# Mutating a minibinder against a bacterial carrier domain-containing protein

The target is a bacterial carrier domain-containing protein.

Target sequence: MGQRLEELMAGLFNVERSAITDSFSMKDTAAWDSLKHMELILSVEQTFDIDLTFEEIVAMQSVHDIRRILRGKGVNGEYGSGG

Starting binder sequence: SKEEEKKKVIKRLIKKLIALIRKRFKKRKKKSVESDYVLKQQIKILENNEEIQEKIFKAYEILKEEGLSEKDIMKILVEYALILIIRYIRKELQ

Every structure and outcome here comes from prediction, and none from a binding experiment.

## 1. A59F and L63F

With A59F and L63F, the modelled interaction gets much weaker. In the parent sequence, Ala59 and Leu63 on helix 3 both rest against the target's Phe54, but the variant cannot be placed reliably. Added rings probably crowd this spot, though either mutation could be responsible.

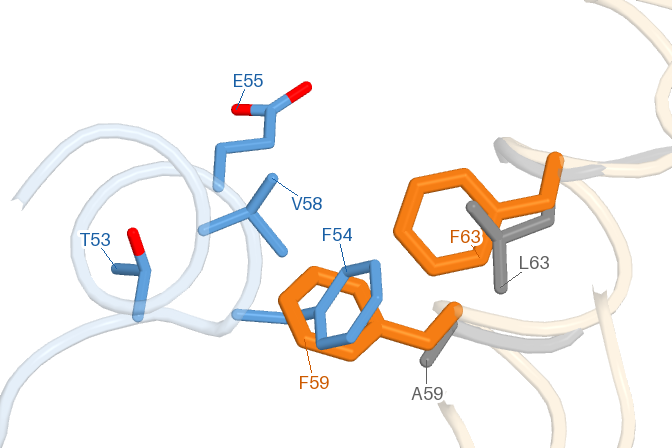
A59F and L63F overlaid on the parent's pose near Phe54 and Val58, with old side chains gray, new ones orange and target residues blue. These views use one predicted model apiece and draw its polar contacts as dashes; a bond that most other predictions lack is treated as absent in the text.

## 2. R87N and K91R

R87N with K91R comes out behind in the prediction. On helix 4, Arg87 forms a salt bridge with the target's Glu45 and hydrogen-bonds to its Leu52 backbone, while Lys91 pairs with its Asp51. The variant's docking is uncertain. Short, neutral asparagine is the likelier culprit, since position 91 stays positive.

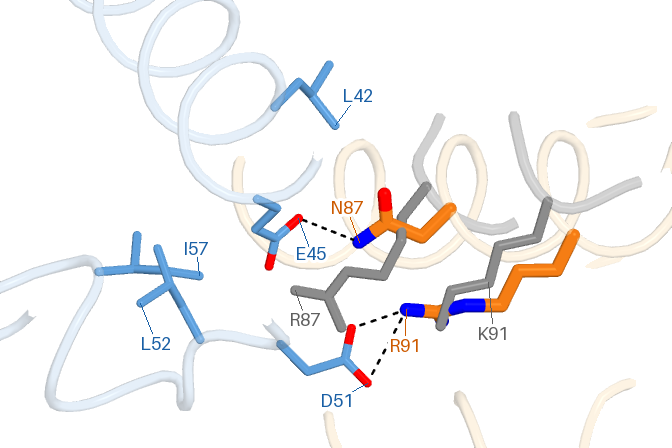
R87N and K91R beside target Glu45, Asp51 and Leu52.

## 3. I83E

I83E sharply weakens the modelled interaction. Ile83, on helix 4, sits among the target's Met38, Ile41 and Ile57, and glutamate leaves no dependable pose. Burying a charge among these hydrocarbon-rich side chains is presumably too costly.

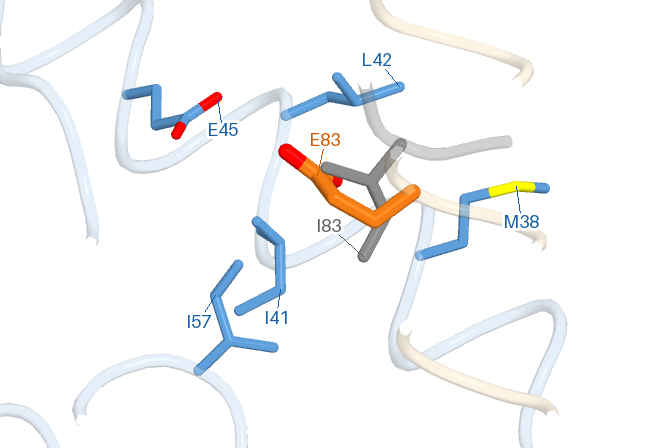
I83E with target Met38, Ile41 and Ile57.

## 4. I76L and R90N

The prediction puts I76L with R90N behind the parent sequence. Ile76 touches the target's Phe54, while Arg90 lies along its Leu42 and hydrogen-bonds to that residue's backbone and to Gln46. One mutation alters shape and the other shortens reach, and either might explain the unsettled docking.

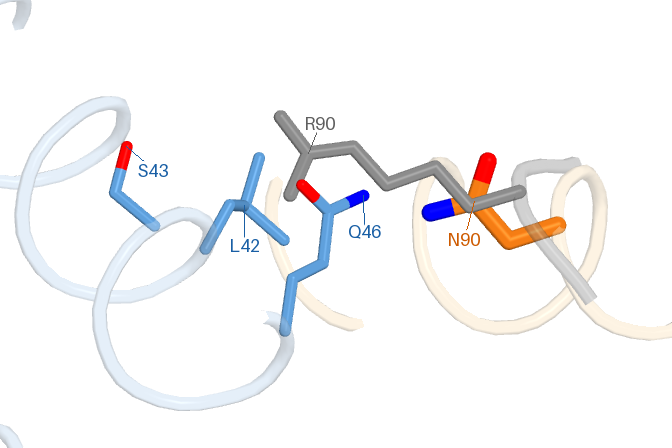
R90N near target Leu42 and Gln46.

## 5. A59R and E79V

A59R and E79V together make the modelled interaction far weaker, with no trustworthy pose. Glu79, on helix 4, only grazes the target's Ser34 and Met38. Arginine crowding Phe54 where alanine fitted is a plausible cause, but the mutations are not separated.

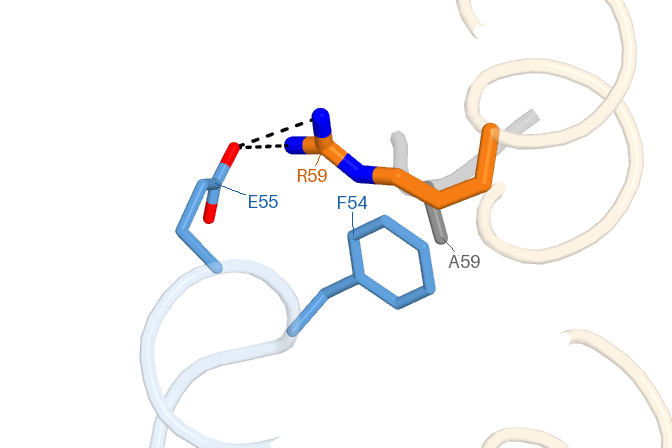
A59R beside target Phe54 and Glu55.

## 6. L63W

L63W comes out far behind in the prediction. Leucine's contact with the target's Phe54 gives way to an ill-defined complex. Together with the first variant, this suggests that position 63 lacks room for an aromatic ring.

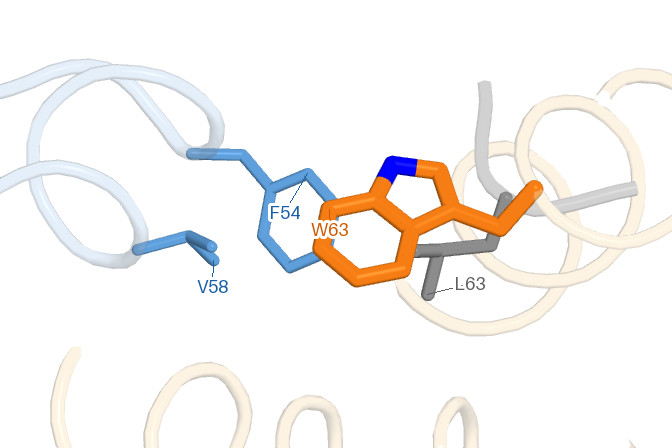
L63W next to target Phe54 and Val58.

## 7. R90F

The modelled interaction gets weaker with R90F, and the binder's placement becomes doubtful. Phenylalanine could cover the target's Leu42, but cannot make arginine's hydrogen bonds, so a long polar side chain seems preferable here.

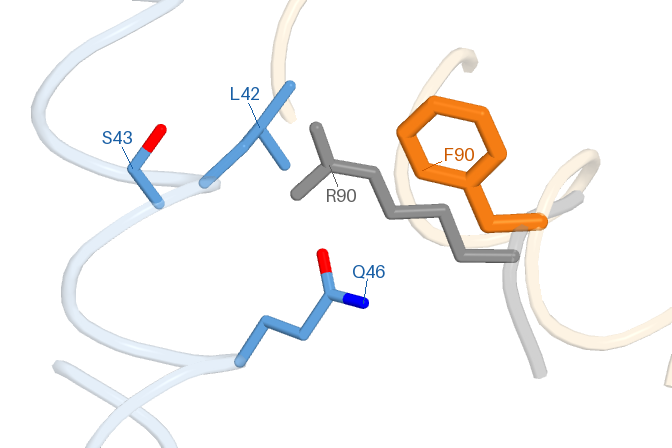
R90F near target Leu42 and Gln46.

## 8. K27E

K27E comes out ahead in the prediction and enters the parent sequence. Neither lysine nor glutamate at this helix 1 position touches the target consistently, so contacts do not explain the gain. Reversing a charge in this very basic stretch might steady the helix.

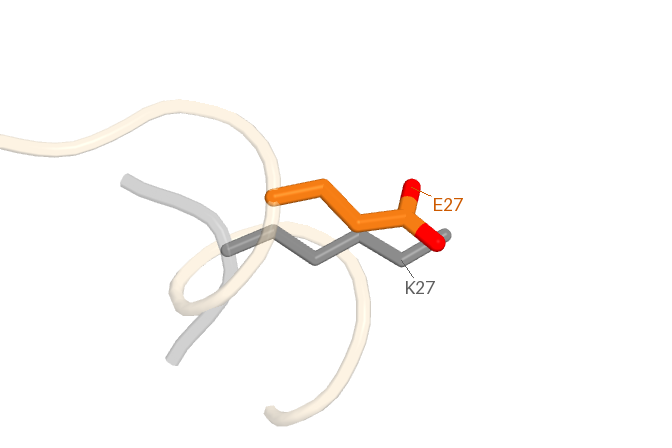
K27E, with no target residue close enough to draw.

## 9. Y37F and I62K

With Y37F and I62K, the modelled interaction gets stronger, and both are carried forward. Position 37, on helix 2, makes no lasting target contact either way. On helix 3, Ile62 only brushes the target's Phe54 and Glu55, whereas lysine lies against Glu55. A positive charge should suit that acidic neighbour, though this pair cannot apportion the credit.

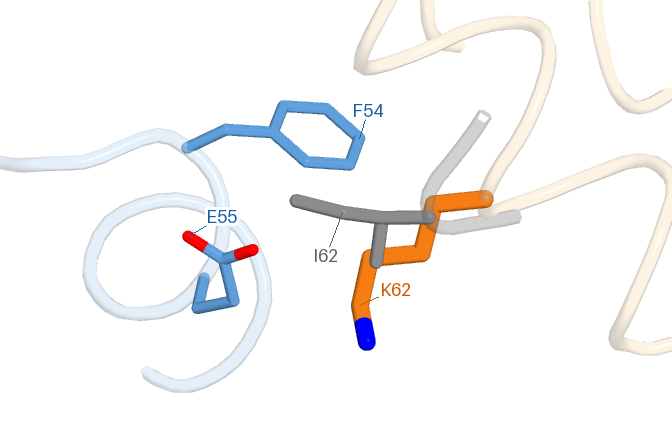
I62K beside target Phe54 and Glu55.

## 10. A59M

A59M leaves the modelled interaction much weaker. Even flexible, hydrophobic methionine gives no reliable pose when it replaces the alanine facing the target's Phe54. Every larger residue tried here accompanies a heavy loss, which points to limited space.

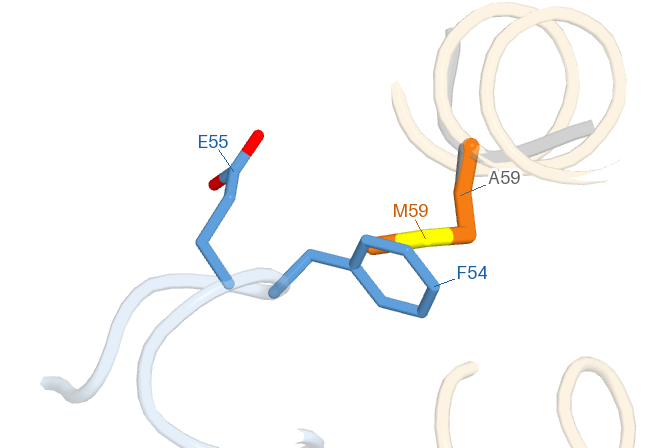
A59M overlaid on the parent's pose, near target Phe54 and Glu55.

## 11. E79T

E79T strengthens the modelled interaction and is kept. In the current parent sequence, Glu79 hydrogen-bonds to the target's His37 and Met38 backbone. Threonine still touches both residues but bonds to the Ser34 backbone instead, and its compact shape may let the binder sit closer.

Helix 1 also engages: Arg24 and Phe25 meet the target's Leu35, and Arg28 pairs with its Glu39. Meanwhile, Arg87 lets go of the target's Asp51, and Arg90 of its Leu42 backbone.

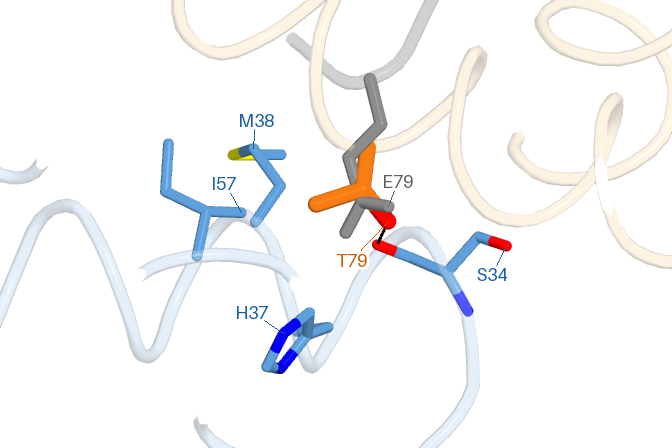
E79T with target Ser34, His37 and Met38.

## 12. F25L

F25L leaves the prediction essentially unchanged, so Phe25 stays. Leucine scarcely reaches the target's Leu35, which phenylalanine contacts well, but the binder's Arg28 gains a salt bridge to Asp33. These effects may cancel.

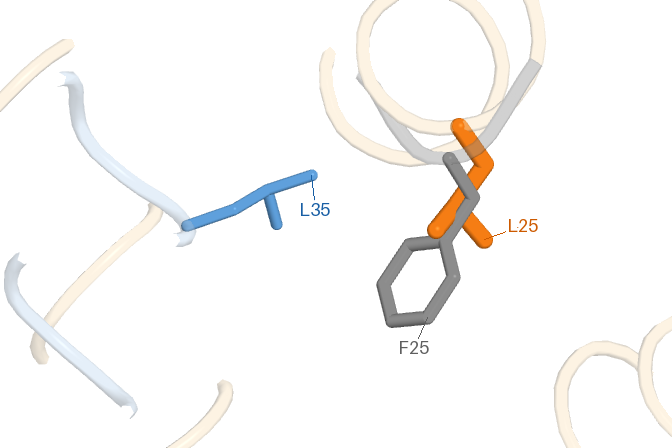
F25L beside target Leu35.

## 13. K62I

Reverting with K62I puts the variant far behind in the prediction. Lys62 by now forms a salt bridge with the target's Glu55, whereas isoleucine contacts Phe54. The binder's Arg24 gains a hydrogen bond to Ser34, but its Phe25 loses Leu35 and its Lys75 backbone loses Ser34. This isolates the value of Lys62, whose charge pair probably helps orient the whole binder.

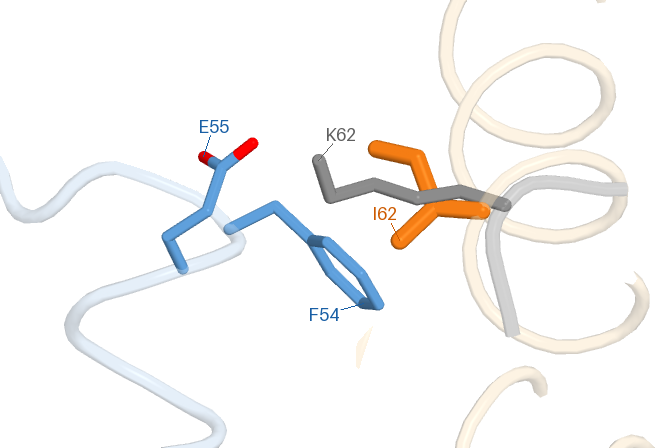
K62I next to target Phe54 and Glu55.

## 14. V78A and R90H

The modelled interaction weakens greatly with V78A and R90H, and docking is unresolved. On helix 4, Val78 leans on the target's Ser34 and Arg90 hydrogen-bonds to its Gln46. Both replacements are shorter, so either could fall out of reach.

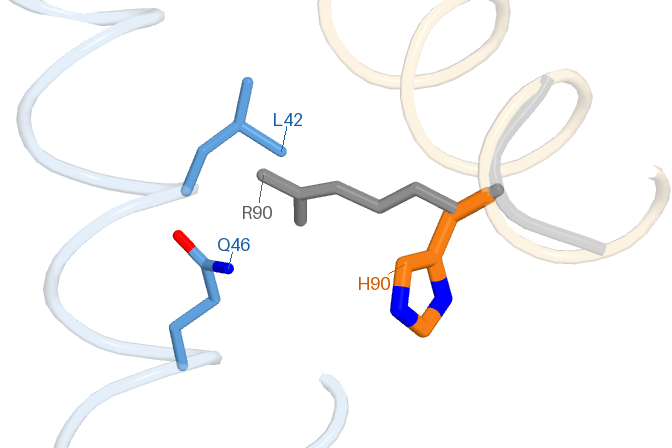
R90H overlaid on the parent's pose, near target Leu42 and Gln46.

## 15. I83V

I83V comes out ahead in the prediction and becomes the parent sequence. Valine keeps isoleucine's contacts with the target's Met38, Ile41 and Leu42, giving up Ile57. Unlike glutamate it remains hydrophobic, and shedding a methyl group may ease a tight fit.

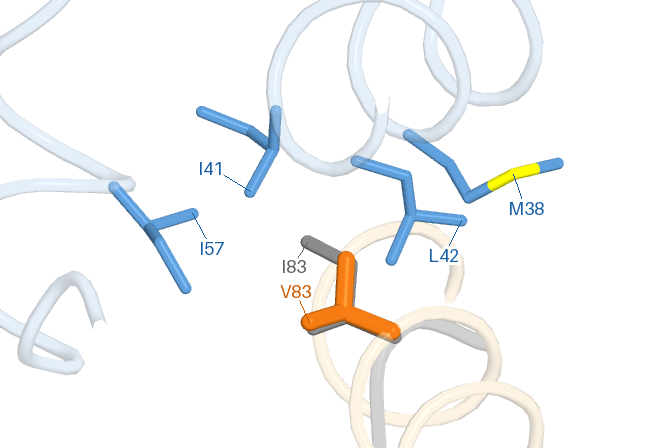
I83V among target Met38, Ile41, Leu42 and Ile57.

## 16. R28M and Y80V

Combining R28M and Y80V makes the modelled interaction far weaker, without a credible pose. Arg28 bridges the target's Asp33 and Glu39 and touches Leu35, despite the like charge of Lys36 nearby. Tyr80, on helix 4, covers the target's Phe54 and Ile57. Lost charge, lost aromatic surface or both could be responsible.

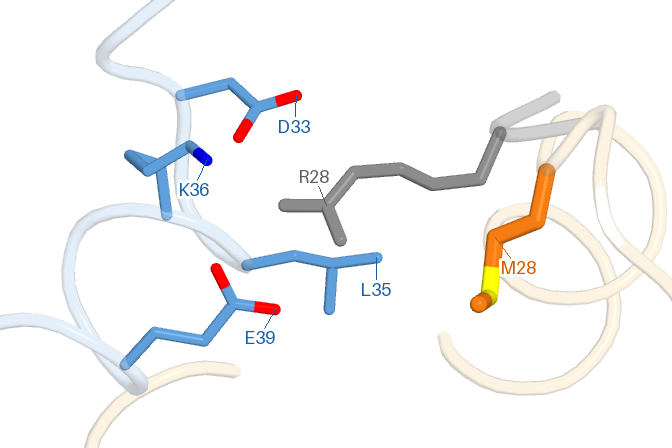
R28M overlaid on the parent's pose, near target Asp33, Leu35, Lys36 and Glu39.

## 17. L20R

The prediction rates L20R about level with the parent sequence, and Leu20 is retained. Neither side chain at this helix 1 position holds a contact with the target, consistent with the lack of effect.

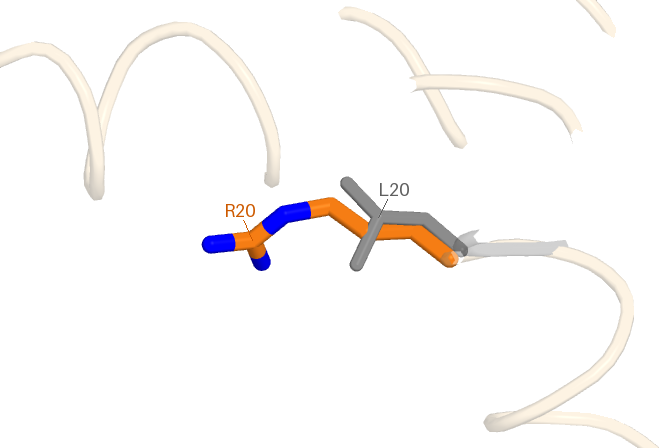
L20R, with no target residue near enough to show.

## 18. R87H

R87H falls far behind in the prediction. Histidine hydrogen-bonds to the target's Glu45, but arginine's salt bridge and its bond to the Leu52 backbone are gone. The binder shifts, and its Lys62 no longer lies against Glu55. As with asparagine, the missing length and charge probably matter.

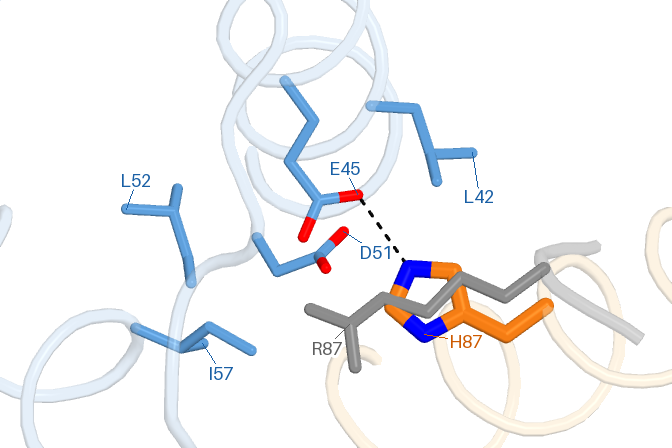
R87H with target Glu45 and Leu52.

## What the target wants from a binder

The best design is variant 15, carrying K27E, Y37F, I62K, E79T and I83V. It comes out far ahead of the start in the prediction, with a confidently modelled interface.

Final binder sequence: SKEEEKKKVIKRLIKKLIALIRKRFKERKKKSVESDFVLKQQIKILENNEEIQEKIFKAYEKLKEEGLSEKDIMKILVTYALVLIIRYIRKELQ

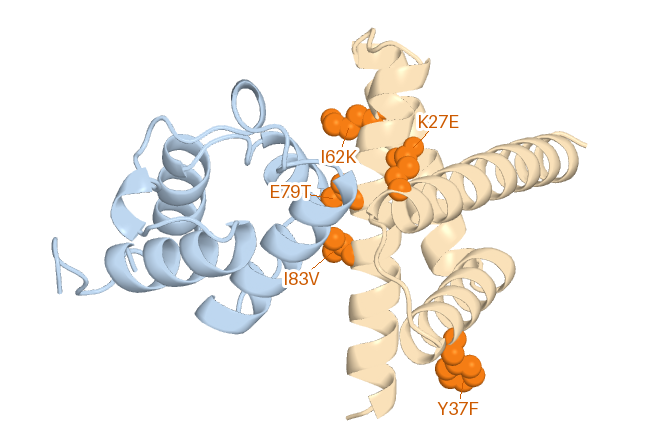
The final complex, with the target pale blue, the binder pale orange and side chains that differ from the start as orange spheres.

The predictions favor a closely fitted hydrophobic centre. The binder's Leu82, Val83 and Ile86 cover the target's patch of Met38, Ile41 and Leu42, with valine preferred at 83. Its Ala59, Leu63, Ile76 and Tyr80 surround the target's Phe54, where position 59 appears to need a tiny side chain and 63 a moderate aliphatic one. Small, polar Thr79 suits the target's Ser34 backbone.

Around that centre, the predictions favor long, positive side chains facing the target's acids: Lys62 for Glu55, Arg87 for Glu45 and, less certainly, Arg28 for Asp33 and Glu39. Arg90 fares better than its replacements, although it is not among the final design's contacts. The predictions argue against bulk at 59 or 63, an acid at 83, and shorter, neutral residues at 62 or 87.